Student: Which surface of the target does this antibody Fv cover?

Tutor: A mostly helical patch, including a short connecting loop, on an HTH domain-containing protein from Thermoplasmata. All structures and outcomes here are computed predictions, and real binding may differ.

Student: Here is the target: MKNYLELSDIFHEKSMEERMVDLASRFKVYRKKAKLTQLELADRSGVSYGSIKRFERTGRISLESLWQLASAVGCDDQLDRIFSAPPLTADDLRG

And the starting design: VH: EVQLVESGAEVKKPGSSVKVSCKASGGTSSGSQFSWVRQAPGQGLEWMGRINLFLGLARYAQKFQGRVTITADESTSTAYMELSSLRSEDTAVYYCARPNIKRGGGGTYYWGQGTTVTVSS VL: QSALTQPASVSGSLGQSVTISCTGTSSDIGDYDDVSWYQQHPGKAPNLMIYDTKRASGVSNRFSGSKSGNTASLTISGLQAEDEADYYCSSYDSNNKLVFGGGTKLTVL

Modelled complex:
Amino acid sequence: MKNYLELSDIFHEKSMEERMVDLASRFKVYRKKAKLTQLELADRSGVSYGSIKRFERTGRISLESLWQLASAVGCDDQLDRIFSAPPLTADDLRG
Amino acid sequence: EVQLVESGAEVKKPGSSVKVSCKASGGTSSGSQFSWVRQAPGQGLEWMGRINLFLGLARYAQKFQGRVTITADESTSTAYMELSSLRSEDTAVYYCARPNIKRGGGGTYYWGQGTTVTVSS
Amino acid sequence: QSALTQPASVSGSLGQSVTISCTGTSSDIGDYDDVSWYQQHPGKAPNLMIYDTKRASGVSNRFSGSKSGNTASLTISGLQAEDEADYYCSSYDSNNKLVFGGGTKLTVL
């Protein structure tokens, strides 16, 4: 057992790549709950079959394609929430 | 069996527009998209664009951006392609196509019979 | 117009095998892994044969698709007279727009 932990080990948080793969895994749950194969999702979303395969394997996808996938499974409102609640600052708390 | 039936052949003058229809009939179709592909005499296949019926989104090949409009009427199961500012090089057979996705994998495309559009003075 | 390169023609004898190539860039083939092949007889609409190396519904197992790097290949074994046709590859670009190759005329000798 190593006696010294790197800062990332103590406070981490997955890497960006790990978080992208985790996102793809959470999306796969939505696809399966919608009872869609990847090919059926490609038809519904307009995102290519190859892009869906790559996304579910690696988490790599364009923002526009991610929006189309979210819309096709009925969860694009979740994307509207990103950046909608900015973090509080000391100035915000004086108020 | 699903059939895609396109509107009849058209002869058009340069500068005018053409609107080709594509009606799905004769069975249950499963695809969300209508695509349009053309083929000039002696030439290869050229993708023009598609409409996604589920999302209501149309997407066009760059070459046709600004001249093509693809729409659909879901109540009649009909897609439309309108090409404006016609030129002689727009003389071609225009095909519509729609995917047929089977459960358990596999798929194919249903194709219309093709609509010949001739642009001449 | 086409970013996908196919030979203009190929030929093969009855009963032999022939391979048709389709070469693009990494953004056309290598990155997206989504190549399809279409057969077109004169005066007819195209017919989907292969999508992403898999056979479309109802297509003979004499047709197979493969991909290596930026090149996709359609192989037709046991050539028959009715295989004489034009063959097109297609792929999707990074904007989910379809691109066709220029087409290959197959002649069966």

How do they meet?

Tutor: Numbering sequentially along each chain, the heavy chain covers target Leu39, Asp43 to Gly46, and the helix bearing Gln68. The light chain lies mainly over target Val47 to Lys53.

Student: In the first round, does heavy p.Gly31Ser make the binder stick better?

Tutor: Yes, predicted binding improves. Glycine in CDR-H1 only grazes target Asp43, whereas serine hydrogen-bonds to it. That apparently outweighs lost packing of heavy Ile101 against target Glu40 and light Asp34 against target Gly50. This becomes the running best.

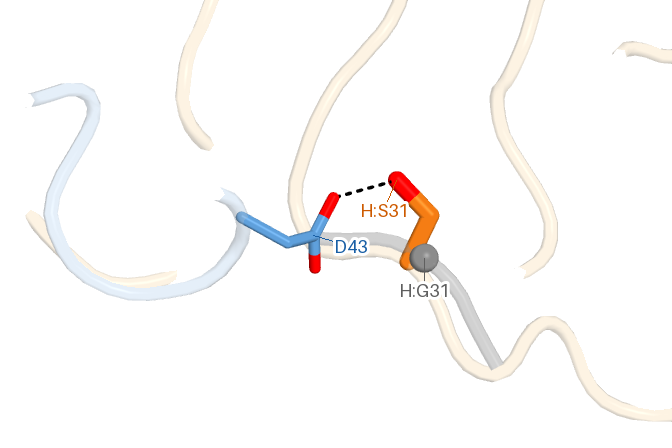
Heavy p.Gly31Ser beside target Asp43, with the old residue gray, the new orange and the target blue. Here and below, any dashes link polar atoms that lie close in one sampled model; the text goes by what most predictions agree on, which may be fewer bonds.

Student: Is heavy p.Gln33Tyr an improvement?

Tutor: No, a large predicted regression. This CDR-H1 glutamine hydrogen-bonds to the backbone of target Asp43. With tyrosine, no reliable binding arrangement emerges, perhaps because the rigid ring cannot reproduce that bond.

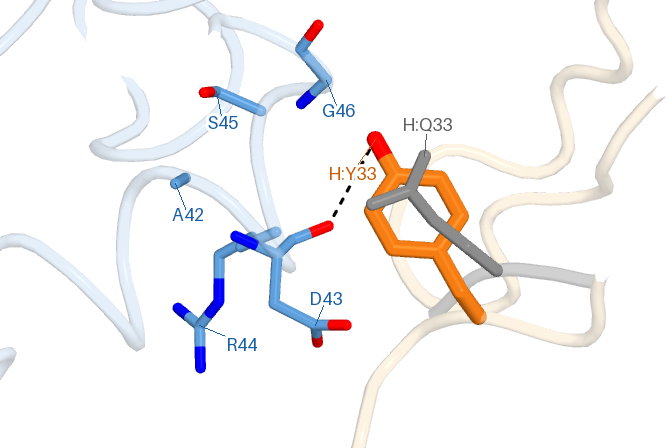
Heavy p.Gln33Tyr beside target Ala42 to Gly46.

Student: Would light p.Lys54Thr outcompete the running best?

Tutor: No, it is expected to lose. The CDR-L2 lysine brushes target Tyr49; threonine makes no lasting contact. Light Asp34 also loses its bond to that tyrosine's backbone, and heavy Leu55 and Leu57 lose packing against target Ser71 and Gln68 respectively, suggesting a wider shift.

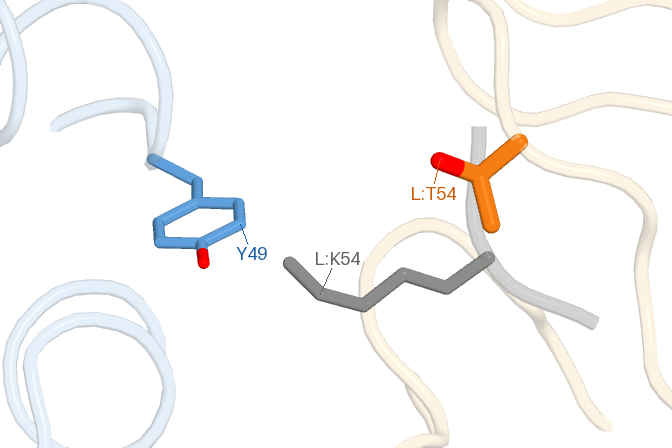
Light p.Lys54Thr near target Tyr49.

Student: Does heavy p.Phe54Asp tighten binding?

Tutor: No, predicted binding is far worse. The CDR-H2 phenylalanine rests against target Arg44 and Ala72, and aspartate leaves the binder's placement uncertain. Even beside an arginine, negative charge seems a poor replacement for a broad nonpolar ring.

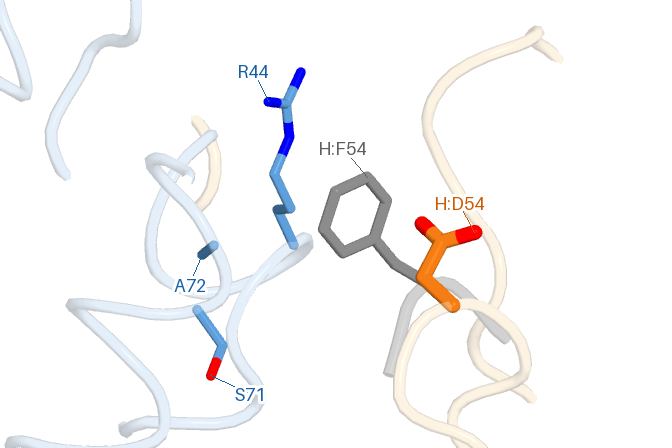
Heavy p.Phe54Asp, overlaid on the earlier pose, with target Arg44, Ser71 and Ala72.

Student: Does heavy p.Leu55Tyr represent an improvement?

Tutor: No, a severe computed setback. This CDR-H2 leucine nestles against target Ser45, Gln68 and Ser71. The tyrosine variant finds no convincing fit, possibly because the ring is too large for that space.

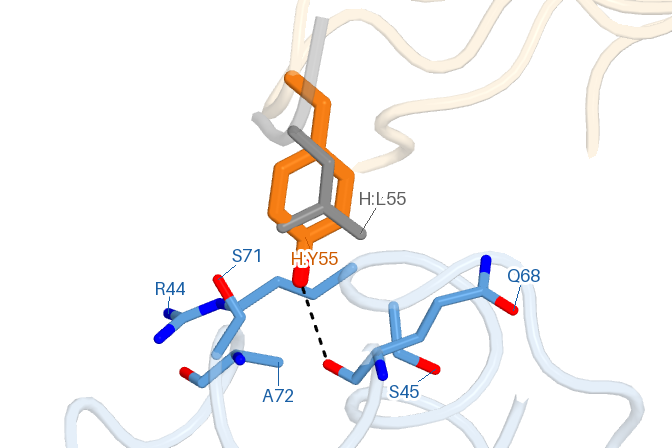
Heavy p.Leu55Tyr among target Ser45, Gln68 and Ser71.

Student: Would heavy p.Gln33Arg beat the running best?

Tutor: No, it is predicted to lose badly, with no dependable placement. Arginine can donate hydrogen bonds, but glutamine's partner is the backbone of target Asp43, and a longer, charged group probably suits that geometry poorly.

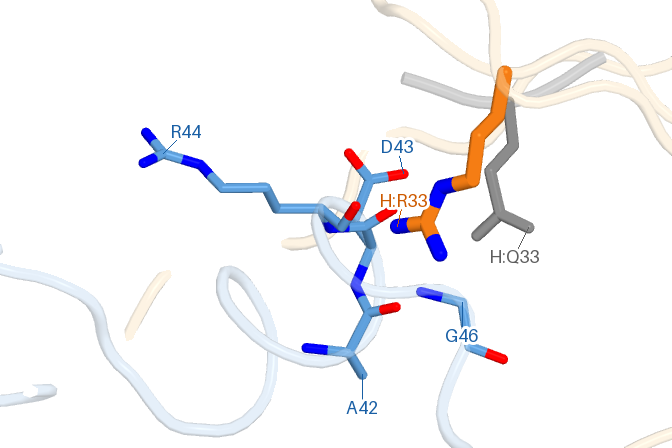
Heavy p.Gln33Arg, overlaid on the earlier pose, with target Ala42, Asp43, Arg44 and Gly46.

Student: Does heavy p.Gln33Leu help it stick?

Tutor: No, modelled binding is much worse, and the complex is again unresolved. Leucine is near glutamine's size but its side chain cannot hydrogen-bond to target Asp43. Together, these substitutions suggest that both shape and polarity matter.

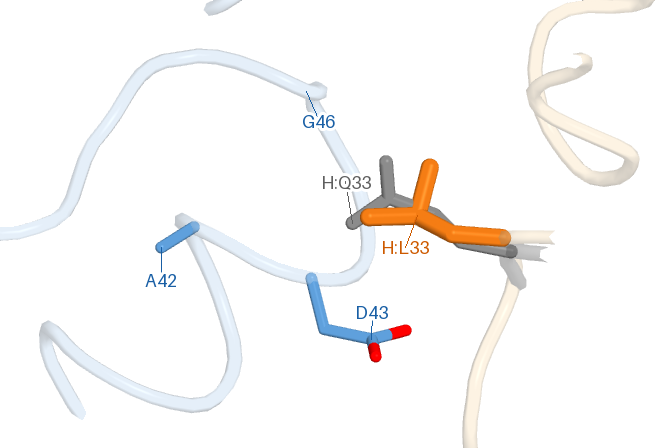
Heavy p.Gln33Leu near target Ala42, Asp43 and Gly46.

Student: Is heavy p.Thr108Leu an improvement?

Tutor: Yes, a predicted improvement, and it carries forward. Neither residue at this CDR-H3 position keeps contact with the target, so the contacts do not explain the gain.

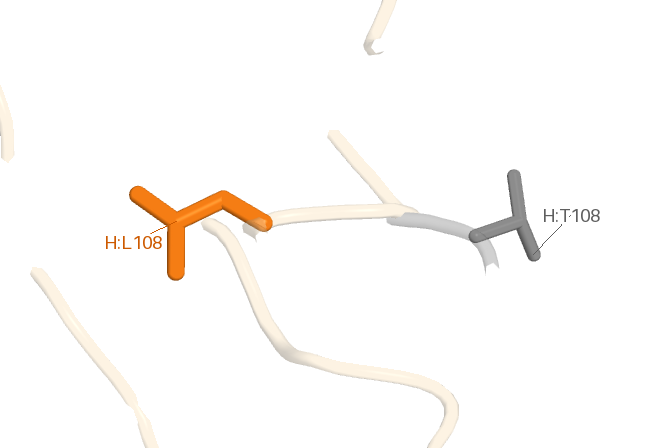
Heavy p.Thr108Leu, with the old binder overlaid on the new pose and no target residue nearby.

Student: Would heavy p.Leu53Thr outcompete the running best?

Tutor: Probably not; the predictions look evenly matched. Neither side chain at this CDR-H2 position steadily engages the target, which may explain the tolerance. Leucine stays.

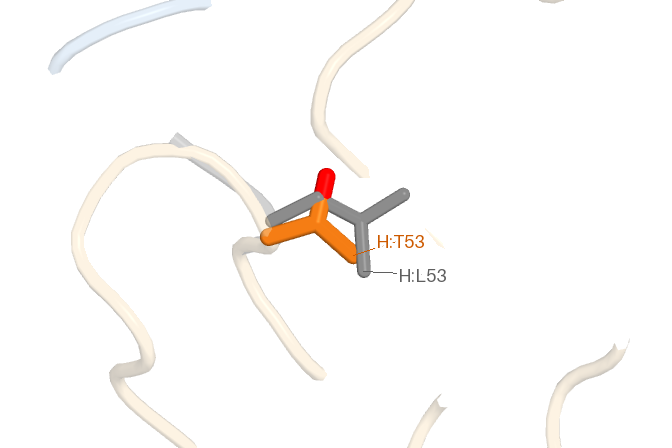
Heavy p.Leu53Thr, with no target residue close enough to show.

Student: Does light p.Asp31Gly strengthen binding?

Tutor: No, predicted binding stays roughly where it was. The CDR-L1 aspartate skims target Gly50 and Arg54, and glycine gives up these apparently dispensable touches. Aspartate is retained.

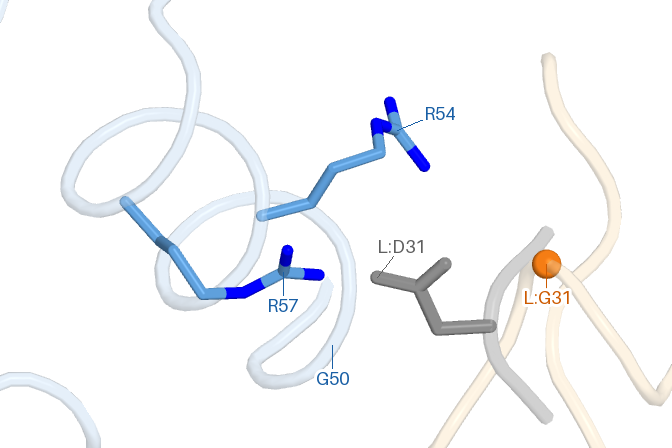
Light p.Asp31Gly near target Gly50, Arg54 and Arg57.

Student: Is heavy p.Gln33Tyr an improvement now that heavy Leu108 is present?

Tutor: No, again a large predicted regression. Replacing the glutamine that bonds to target Asp43's backbone still leaves no trustworthy fit, so the CDR-H3 change offers no rescue.

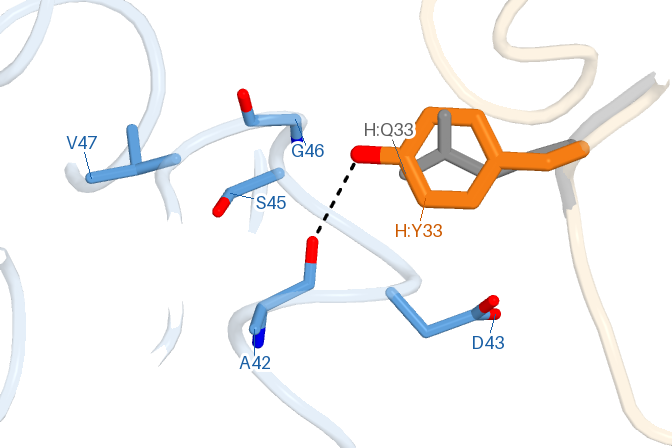
Heavy p.Gln33Tyr with target Ala42, Asp43 and Ser45 to Val47.

Student: Would heavy p.Ile101Val win against the running best?

Tutor: Yes, it is expected to, and it is kept. In CDR-H3, isoleucine lies against target Leu39 and Asp43; valine holds both and adds Glu40. The shorter branch may seat more snugly, although light Asp34 loses its bond to target Gly50's backbone.

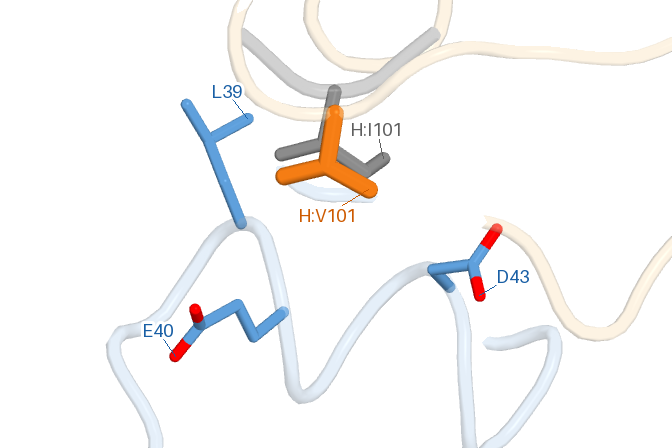
Heavy p.Ile101Val against target Leu39, Glu40 and Asp43.

Student: Does light p.Asp34Ala make the binder stick better?

Tutor: Yes, computed binding improves, giving a new running best. The CDR-L1 aspartate presses against target Tyr49, which alanine hardly reaches. However, light Tyr32 gains a backbone hydrogen bond to target Lys53 and packing against target Arg57. A small, neutral side chain may let the loop settle better.

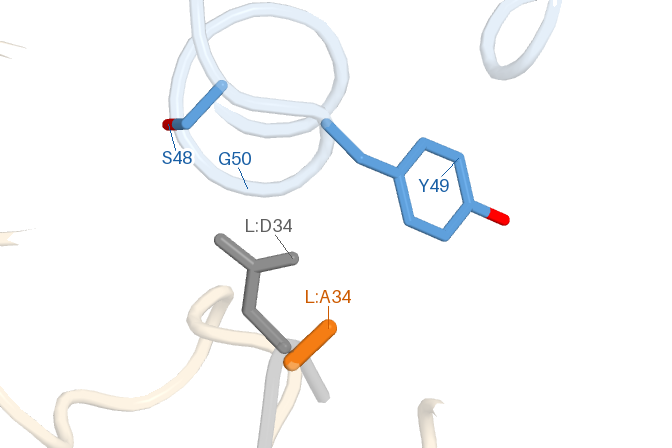
Light p.Asp34Ala beside target Ser48, Tyr49 and Gly50.

Student: Does heavy p.Val101Tyr improve on that?

Tutor: No, a steep predicted decline. Tyrosine keeps target Leu39 and Asp43 but trades Glu40 for Ala42. Meanwhile, light Tyr32 loses packing against target Gly50 and Lys53, and its bond to the latter. The added bulk plausibly displaces the light chain.

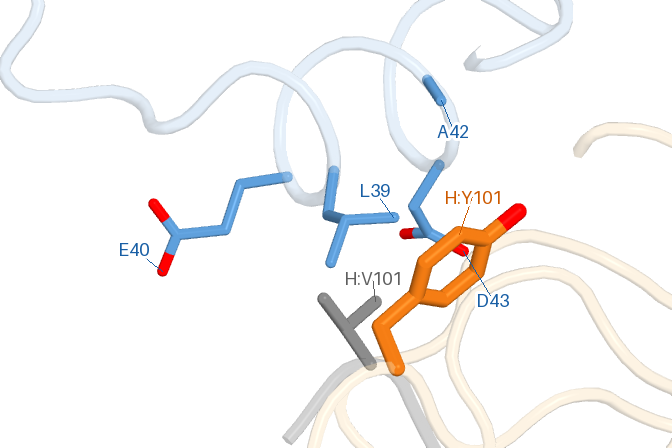
Heavy p.Val101Tyr with target Leu39, Glu40, Ala42 and Asp43.

Student: Would light p.Asp52Phe outcompete the running best?

Tutor: No, it is predicted to fall far behind. This CDR-L2 position swaps a salt bridge with target Lys53 for packing against target Leu39 and Tyr49. Light Asp33 picks up a bridge to that lysine, but light Tyr32 loses its bond and packing there, and heavy Phe54 leaves target Ala72. The new contacts apparently cannot compensate.

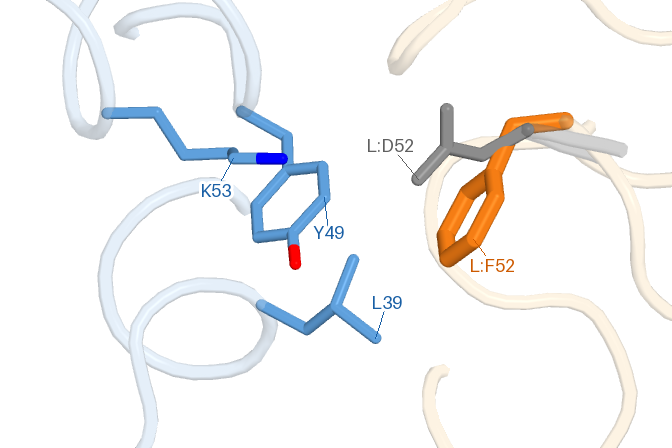
Light p.Asp52Phe among target Leu39, Tyr49 and Lys53.

Student: Does heavy p.Asn52Asp tighten binding?

Tutor: No, expected binding is far worse, with no settled arrangement. The CDR-H2 asparagine hydrogen-bonds to the backbone of target Asp43 and Arg44. Aspartate has a similar shape, but lacks the amide donor and brings negative charge near Asp43; either could be responsible.

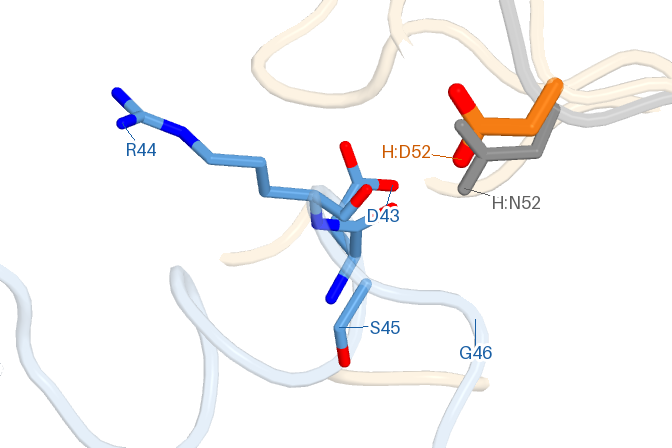
Heavy p.Asn52Asp, overlaid on the earlier pose, with target Asp43 to Gly46.

Student: Which design comes out best across the rounds?

Tutor: The one combining heavy p.Gly31Ser, p.Ile101Val and p.Thr108Leu with light p.Asp34Ala. It is predicted to bind far better than the start, through a well-defined interface.

Its sequence is: VH: EVQLVESGAEVKKPGSSVKVSCKASGGTSSSSQFSWVRQAPGQGLEWMGRINLFLGLARYAQKFQGRVTITADESTSTAYMELSSLRSEDTAVYYCARPNVKRGGGGLYYWGQGTTVTVSS VL: QSALTQPASVSGSLGQSVTISCTGTSSDIGDYDAVSWYQQHPGKAPNLMIYDTKRASGVSNRFSGSKSGNTASLTISGLQAEDEADYYCSSYDSNNKLVFGGGTKLTVL

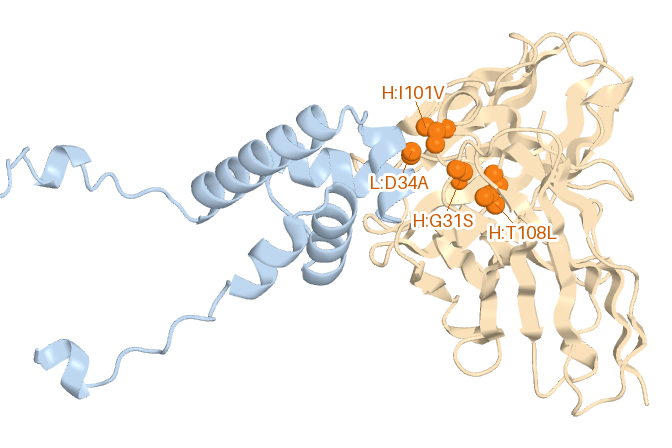
The whole final complex, with the target pale blue, the binder pale orange and side chains differing from the start as orange spheres.

Student: So what does this target want from a binder?

Tutor: The predictions favor neutral hydrogen-bonding residues around target Asp43: serines at heavy 31 and 32, and the amides of heavy Gln33 and Asn52 reaching its backbone. They also favor closely fitted nonpolar groups, with heavy Phe54 on target Arg44 and Ala72, heavy Leu55 by target Gln68, and compact heavy Val101 by target Leu39. Heavy Leu108 is preferred for reasons that remain unclear.

On the light chain, they favor acidic Asp52 paired with target Lys53, small Ala34, and Tyr32 lying along the target from Gly50 to Arg57. Heavy Arg50 and Arg59 and light Asn96 add polar contacts, though no round tests them.

Student: And what should I avoid?

Tutor: Going by the predictions, avoid replacing either heavy-chain amide, putting aspartate at heavy 54, or crowding heavy 55 or 101 with tyrosine. On the light chain, avoid threonine in place of Lys54, and do not trade the Asp52 salt bridge for aromatic packing.